# A minibinder against a nuclear transport factor 2 family protein

The target was a nuclear transport factor 2 family protein from Bacteroidota. Its site combined a helix, strands rich in aromatic and acidic residues, and a tryptophan-bearing loop. All structures and binding effects here were predicted by computation, not measured.

Target sequence: MTDNEIKEQLDGMLTMVHNGEILEAIDKYYHDELVTQEGVNGEPLVGGKKAYLEGYKEFLENMSRVTTFKGTPGLTGVNVSTIGWELDFDNKLPQWGTVNFNELAVQEWKDGKIYRETYFYKPE

Starting 63-residue minibinder: MAVRRMLKVMRLVKRIKRELGVEPSAVGPSAKRLFFASRKMTTKEFEEAIEEFYEDVKKAKEQ

This is the structural model for those sequences.
């Protein structure tokens, strides 16, 4: 995919996420064989998009309030993209008050879908 | 959209309630510290920290 094609796909995906259609966005834009990874040395997710969706459903079910769930697209290239994510939320178990979470996500695209996504977070 | 580390901490708290009978409120502050500390950890280090957390709660309850 060209960088312009990826920008269009990301814009569509982020519109869905910002409208609260989070699971629907994952289902539409992520590859069935999705691999996610924490940093370059983390253990990859096993079970593809199905496993990712199952975990995400559990995560969302534990949220009591979401004040921010915002993705900002970063640089894009041939078959590669980045998103800066900002989340502010409260969870039910345990109740910690509002949690702030920032990450850089890097995507690799295959067959018009996000095939690999790697996450980087700021150390505390 | 990384949620795996928060999910692991949520599951740890649920496991502690289920297996040790300790309420989430009792471990909430320390679980929060674990989650934020996990940002500095590899996946292996975090998995070890989760088990260490569980064992520490178990030992404290058995005293």

Each variant was compared with the working design, the best so far. Mutated residues always belong to the binder, and the partners they touch to the target.

## The target's strands and C-terminal edge

The first variant put leucine in place of Arg39, which grazed the target around Phe101 and Tyr121, and serine in place of Thr43, which lay against Glu43. The predicted effect was strongly negative. No reliable complex emerged, leaving the cause unclear.

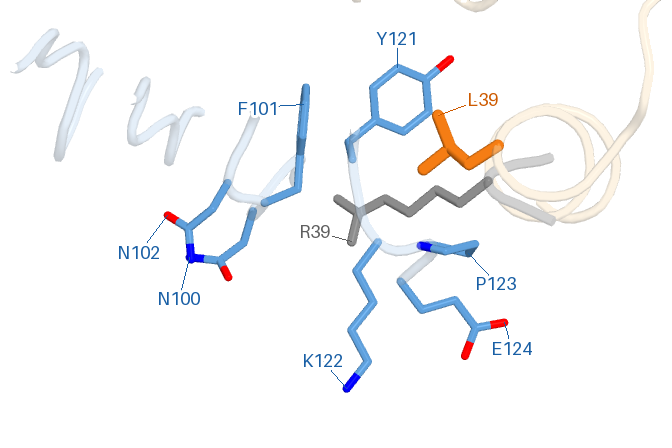
Leucine in place of Arg39 near target Phe101 and Tyr121, with the old side chain gray, the new orange and target residues blue. Throughout, dashed lines are the polar contacts of just the one model drawn; only those that persist from model to model count as bonds in the text.

Next came serine in place of Ala2, which touched Tyr119 and Tyr121 and hydrogen-bonded through its backbone to Glu103, and leucine in place of Met10, which touched Phe59 and Asn62. The pair was predicted to be helpful and entered the working design. Ser2 kept the backbone bond and added a hydrogen bond to Glu38, though binder Arg5 lost its salt bridge there; Leu10 retained Asn62. A small hydroxyl plausibly suited this acidic spot, but neither mutation was tested alone.

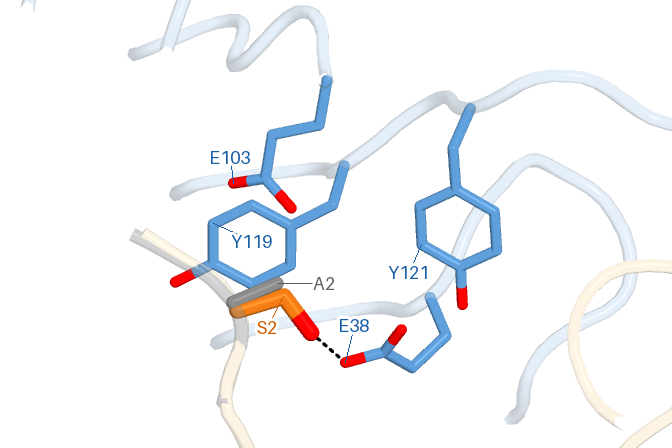
Serine in place of Ala2 near target Glu38 and Glu103.

Leucine in place of Arg39, then against Tyr121, was combined with arginine in place of Lys40, against Pro123 and Glu124, and glutamate in place of Lys59, outside the interface. This was predicted to be harmful. Leu39 reached Phe101, but Arg40 only skimmed the target and binder Gly28 lost its backbone bond to Trp96, possibly outweighing the gain.

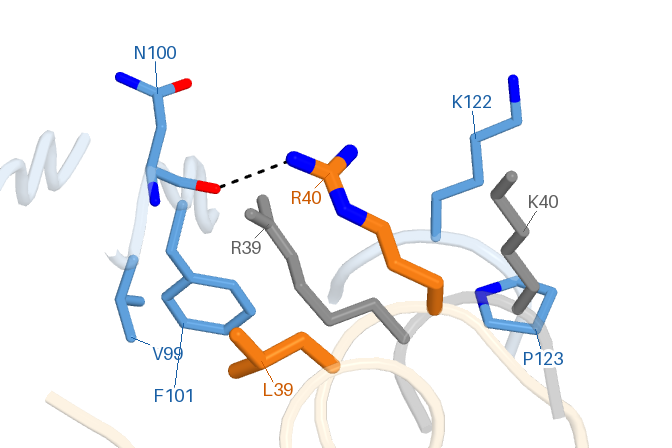
Leucine and arginine in place of Arg39 and Lys40 near target Phe101 and Pro123, with the old binder overlaid on the new pose.

## The aromatic patch and tryptophan loop

Another variant had alanine in place of Val3, which touched Tyr56 and Phe59; lysine in place of Met6, which touched Phe59, Phe89 and Trp96; and aspartate in place of Thr43, loosely beside Gly42. The predicted effect was negative. Ala3 kept its partners and Asp43 bonded to the backbone of target Glu43, but Lys6 traded Phe89 and Trp96 for Phe101. A charge among aromatic rings was probably costly.

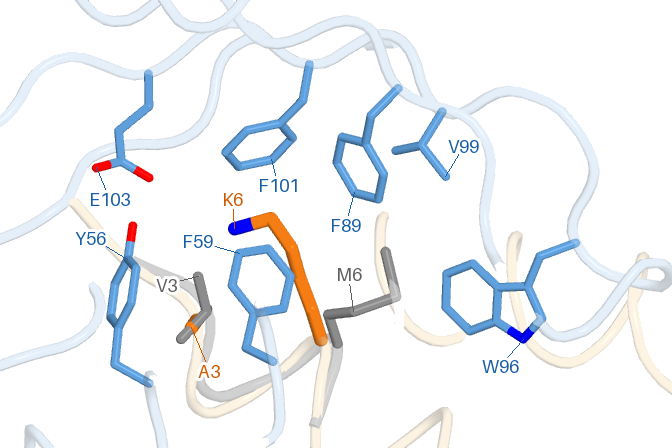
Lysine and alanine in place of Met6 and Val3 near target Tyr56, Phe59 and Phe89.

Isoleucine went in place of Leu7, which rested on Gly55, Glu58 and Phe59, and alanine in place of Arg39, on Tyr121. With them came glutamate in place of Lys32, which lay along Trp96 and hydrogen-bonded to its backbone. The set was predicted to be harmful. Its placement was uncertain, though glutamate presumably could not donate the bond that lysine had.

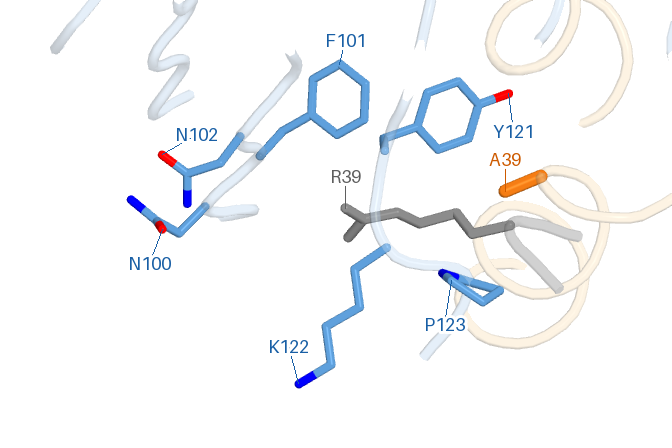
Alanine in place of Arg39 near target Tyr121.

The next variant carried glycine in place of Ser2, the partner of Glu38, with threonine in place of Val9 and serine in place of Lys32, both partners of Trp96. It was predicted to be very harmful. No dependable pose was found; a more flexible N-terminus and poorer cover for the tryptophan were possible causes.

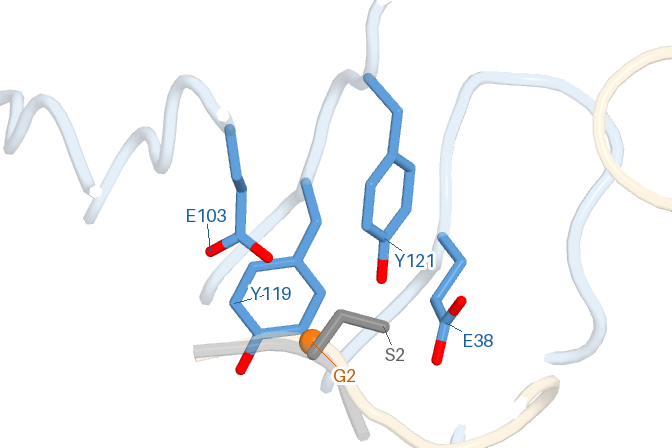
Glycine in place of Ser2 near target Glu38 and Tyr119.

Alanine in place of Arg4, which touched Leu45, accompanied valine in place of Met6, in the aromatic patch, and arginine in place of Lys40, against Pro123 and Glu124. The predicted effect was positive, and all were carried forward. Val6 kept Phe59 and Phe89 but left Trp96, Ala4 and Arg40 made only glancing contact, and binder Lys14 gained a hydrogen bond to Asn62. Smaller side chains may have let the first helix settle better.

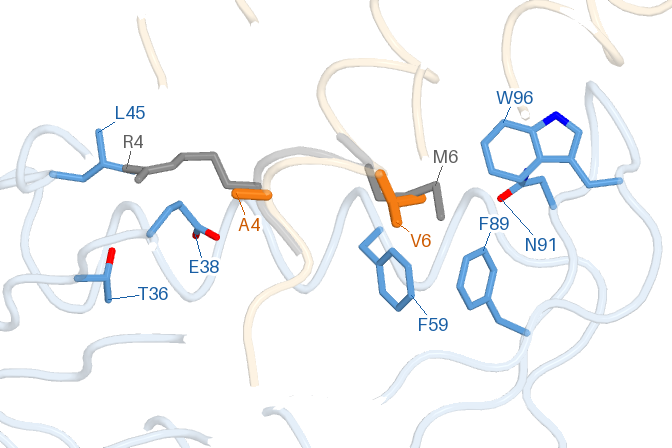
Valine and alanine in place of Met6 and Arg4 near target Glu38, Phe59 and Phe89.

Phenylalanine was then tried in place of Val6 (against Phe59 and Phe89), with alanine in place of Leu10 (against Asn62) and glutamate in place of Pro24 (against Leu93 and Pro94). Together they were predicted to be harmful. Phe6 reached further, to Met63, Asn91 and Trp96 among others, while Ala10 shifted to Leu93 and binder Val13 lost Pro94. The larger ring may have gained contact at its neighbors' expense.

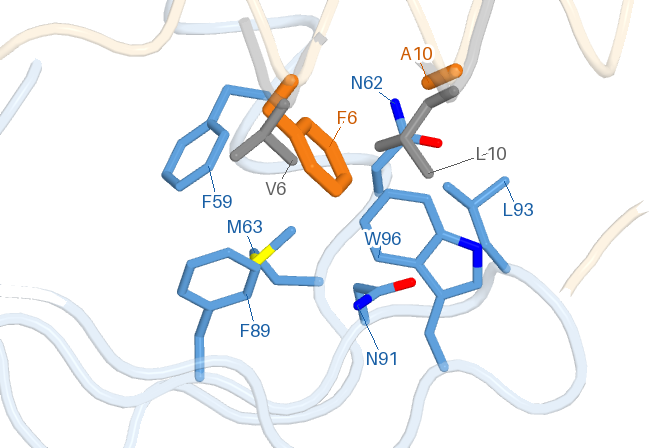
Phenylalanine and alanine in place of Val6 and Leu10 near target Phe59 and Leu93.

A further variant placed phenylalanine in place of Leu7 (on Gly55 and Glu58), tryptophan in place of Phe35 (on Trp96 and Phe101) and histidine in place of Phe36 (on Val99). The predicted effect was sharply negative. Phe7 kept its partners, Trp35 added Phe89 and Val99, and His36 loosened from Val99. These contacts did not explain so large a decline.

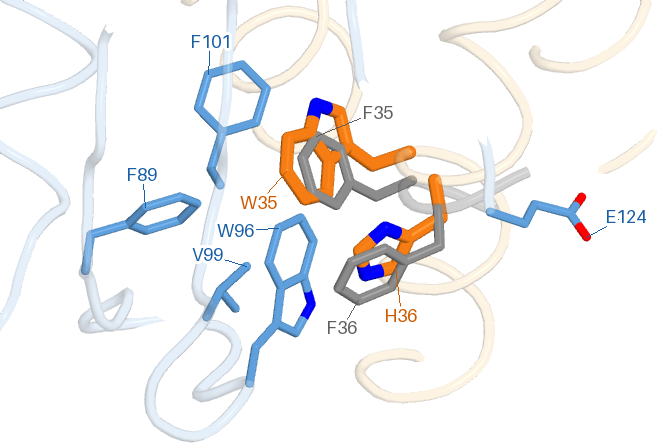
Tryptophan and histidine in place of Phe35 and Phe36 near target Trp96 and Val99.

## The target's helix and the binder's N-terminus

Methionine in place of Leu10, beside Asn62, was paired with tryptophan in place of Arg11, which formed a salt bridge with Glu58. The predicted effect was negative. Met10 added Leu93, and Trp11 hydrogen-bonded to Glu58, but a neutral ring was probably a poor substitute for a complementary charge.

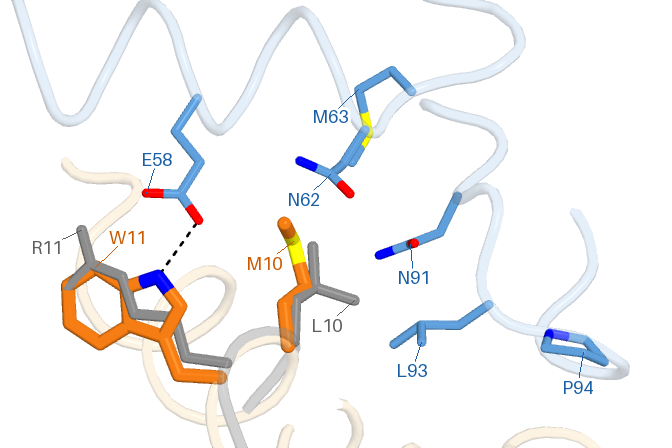
Methionine and tryptophan in place of Leu10 and Arg11 near target Glu58 and Asn62.

Isoleucine in place of Leu7, on Gly55 and Glu58, returned with alanine in place of Arg39, which now touched Phe101, Tyr121 and Glu124 and bonded to the Lys122 backbone. This pair was predicted to be very harmful. Ile7 exchanged Glu58 for Phe59, and Ala39 reached only Tyr121 and Pro123. Isoleucine's lower helix preference or alanine's short reach could have contributed.

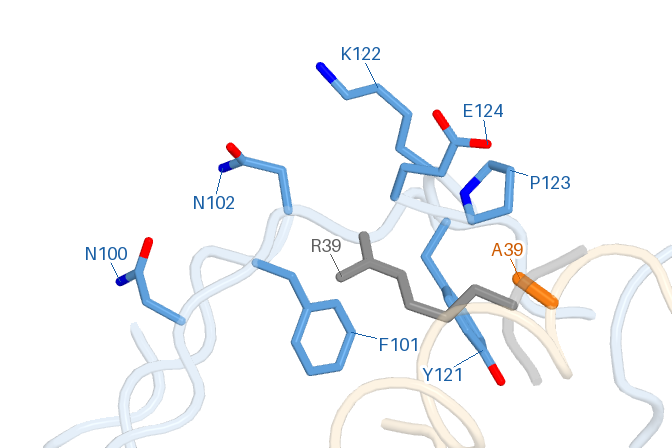
Alanine in place of Arg39 near target Phe101, Tyr121 and Lys122.

Tryptophan in place of Ser2, bonded to Glu38 and Glu103, came with serine in place of Leu10 and asparagine in place of Lys14, both partners of Asn62. A large negative effect was predicted. The binder could not be placed reliably, perhaps because tryptophan overfilled the space around position 2.

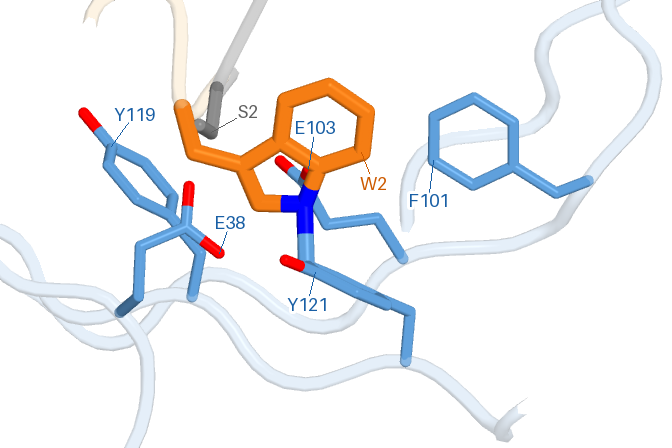
Tryptophan in place of Ser2 near target Glu38 and Glu103.

The following variant had tyrosine in place of Arg11 (paired with Glu58), arginine in place of Val13 (on Pro94) and glutamine in place of Phe36 (on Val99). It was predicted to be severely harmful. No convincing complex resulted, plausibly because a salt bridge and nonpolar packing were removed together.

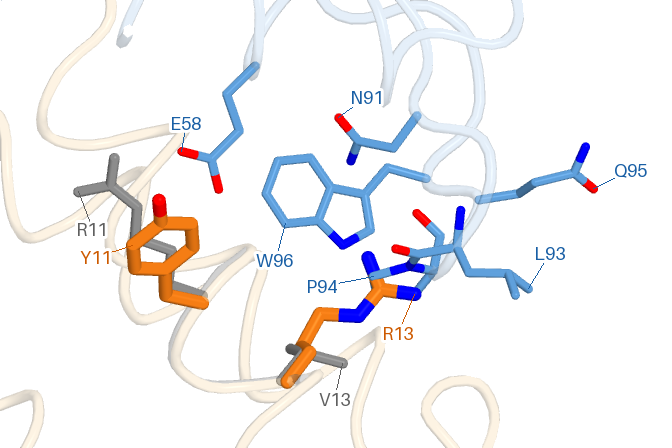
Tyrosine and arginine in place of Arg11 and Val13, overlaid on the earlier pose near target Glu58 and Pro94.

Arginine in place of Ser2 (bonded to Glu38) joined lysine in place of Arg11 (paired with Glu58) and tyrosine in place of Lys32 (bonded to Trp96). The predicted effect was strongly negative. The pose was unresolved; arginine may have been too bulky at position 2 despite the nearby acids.

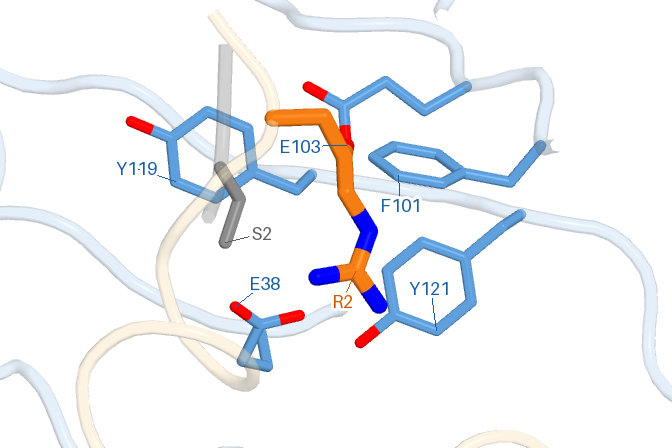
Arginine in place of Ser2 near target Glu38 and Glu103.

Glutamate went in place of Met1, which nestled among Phe69, Trp85, Leu87, Phe101 and Glu103. Alongside came valine in place of Arg5, loosely near Glu38, and tryptophan in place of Gly28, whose backbone bonded to Trp96. The variant was predicted to be very harmful. Without a trustworthy pose, a buried charge at position 1 and crowding at position 28 remained only plausible explanations.

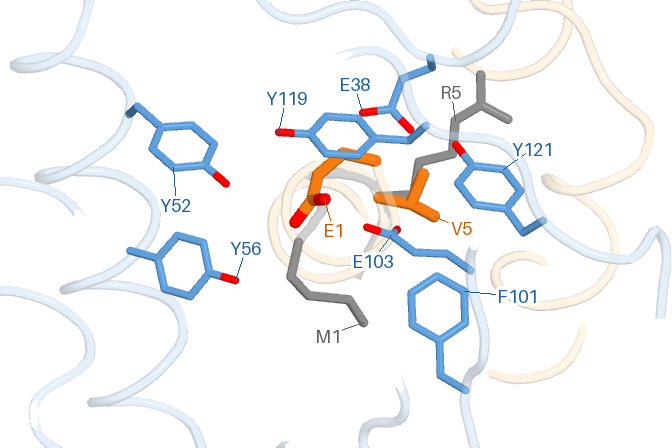
Glutamate and valine in place of Met1 and Arg5, overlaid on the earlier pose near target Glu38, Tyr52 and Glu103.

## Along the binder's second helix

Leucine in place of Arg39, which spanned Phe101 and the target's C-terminal residues, was now combined with lysine in place of Pro29 and arginine in place of Asp56, neither in steady contact. The set was predicted to be helpful and became the working design. Leu39 lay against Phe101 and Tyr121, binder Arg5 regained its Glu38 salt bridge, and Lys29 and Arg56 stayed clear. Leucine plausibly suited those rings, but it had also appeared in harmful variants, so its companions probably mattered, perhaps by adding positive charge against an acidic target.

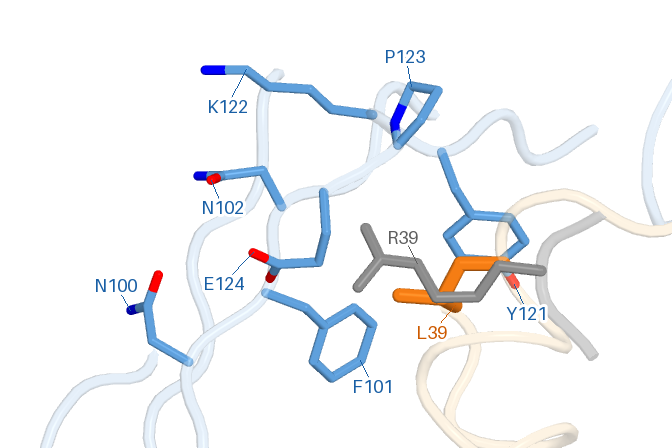
Leucine in place of Arg39 near target Phe101 and Tyr121.

Serine in place of Ala31, which brushed Trp96, was tested with proline in place of Ser30 and alanine in place of Lys61, both off the interface. The predicted effect was strongly negative. Ser31 hydrogen-bonded to Trp96, but binder Met1 lost contact with Phe101 and Glu103 and its bond to Tyr56. Proline may have distorted the second helix.

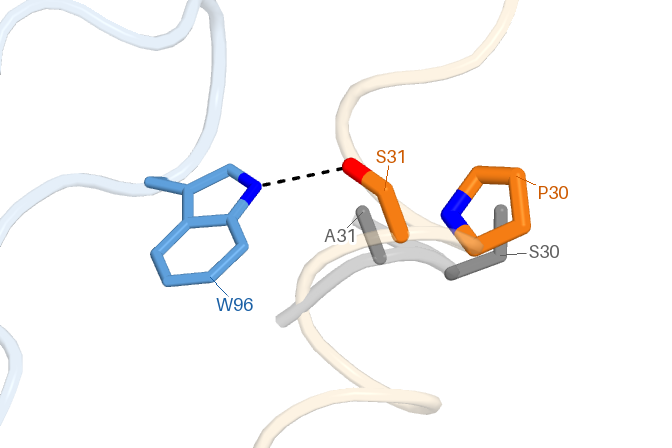
Serine and proline in place of Ala31 and Ser30, with target Trp96.

Serine in place of Ala31, beside Trp96, was also paired with serine in place of Thr43, which skimmed Glu38 and Gly42. This was predicted to be harmful. Ser31 again bonded to Trp96 and Ser43 remained peripheral, while binder Val13, Pro24 and Phe35 lost Pro94, Leu93 and Phe89, respectively. The new bond apparently did not repay the rearranged packing.

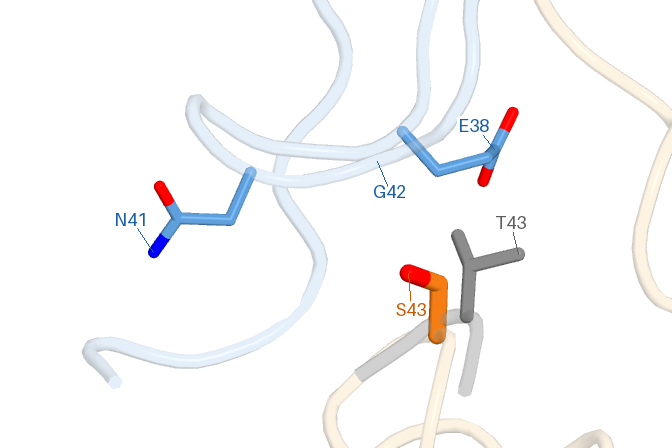
Serine in place of Thr43 near target Glu38 and Gly42.

## The whole interface

The best design carried Ser2, Ala4, Val6, Leu10, Lys29, Leu39, Arg40 and Arg56. Their combined predicted effect was strongly positive relative to the start, and the interface was modelled with confidence.

Final sequence: MSVARVLKVLRLVKRIKRELGVEPSAVGKSAKRLFFASLRMTTKEFEEAIEEFYERVKKAKEQ

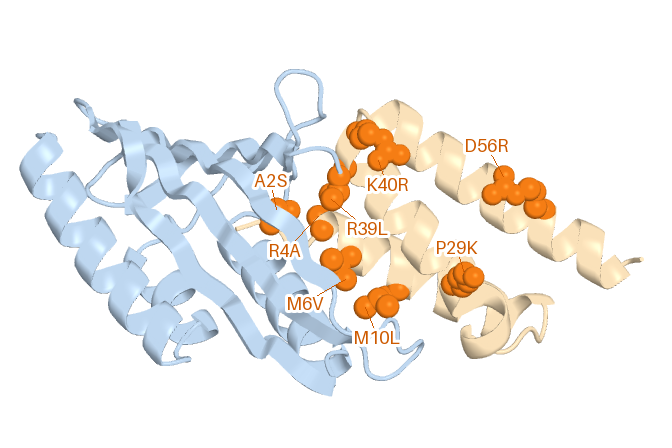
The final complex, with the target pale blue, the binder pale orange and side chains that differ from the start as orange spheres.

The predictions favored a binder anchored by Met1 in the target's aromatic pocket, with a small Ser2 bonding to Glu38 and Glu103. They favored modest nonpolar side chains at binder positions 3, 6 and 7 around Phe59, leucine at 10 and lysine at 14 beside Asn62, and arginines at 5 and 11 opposite Glu38 and Glu58. Binder Val9, Gly28, Lys32 and Phe35 held Trp96, Val13 and Pro24 covered Pro94, and Leu39 met Phe101 and Tyr121.

They disfavored variants with charge at binder positions 1 or 6, bulk or glycine at 2, larger rings at 6, 7 or 35, serine at 31, alanine at 39, or replacements for Arg11 and Lys32. Because mutations always came in groups, each of these preferences remains an inference.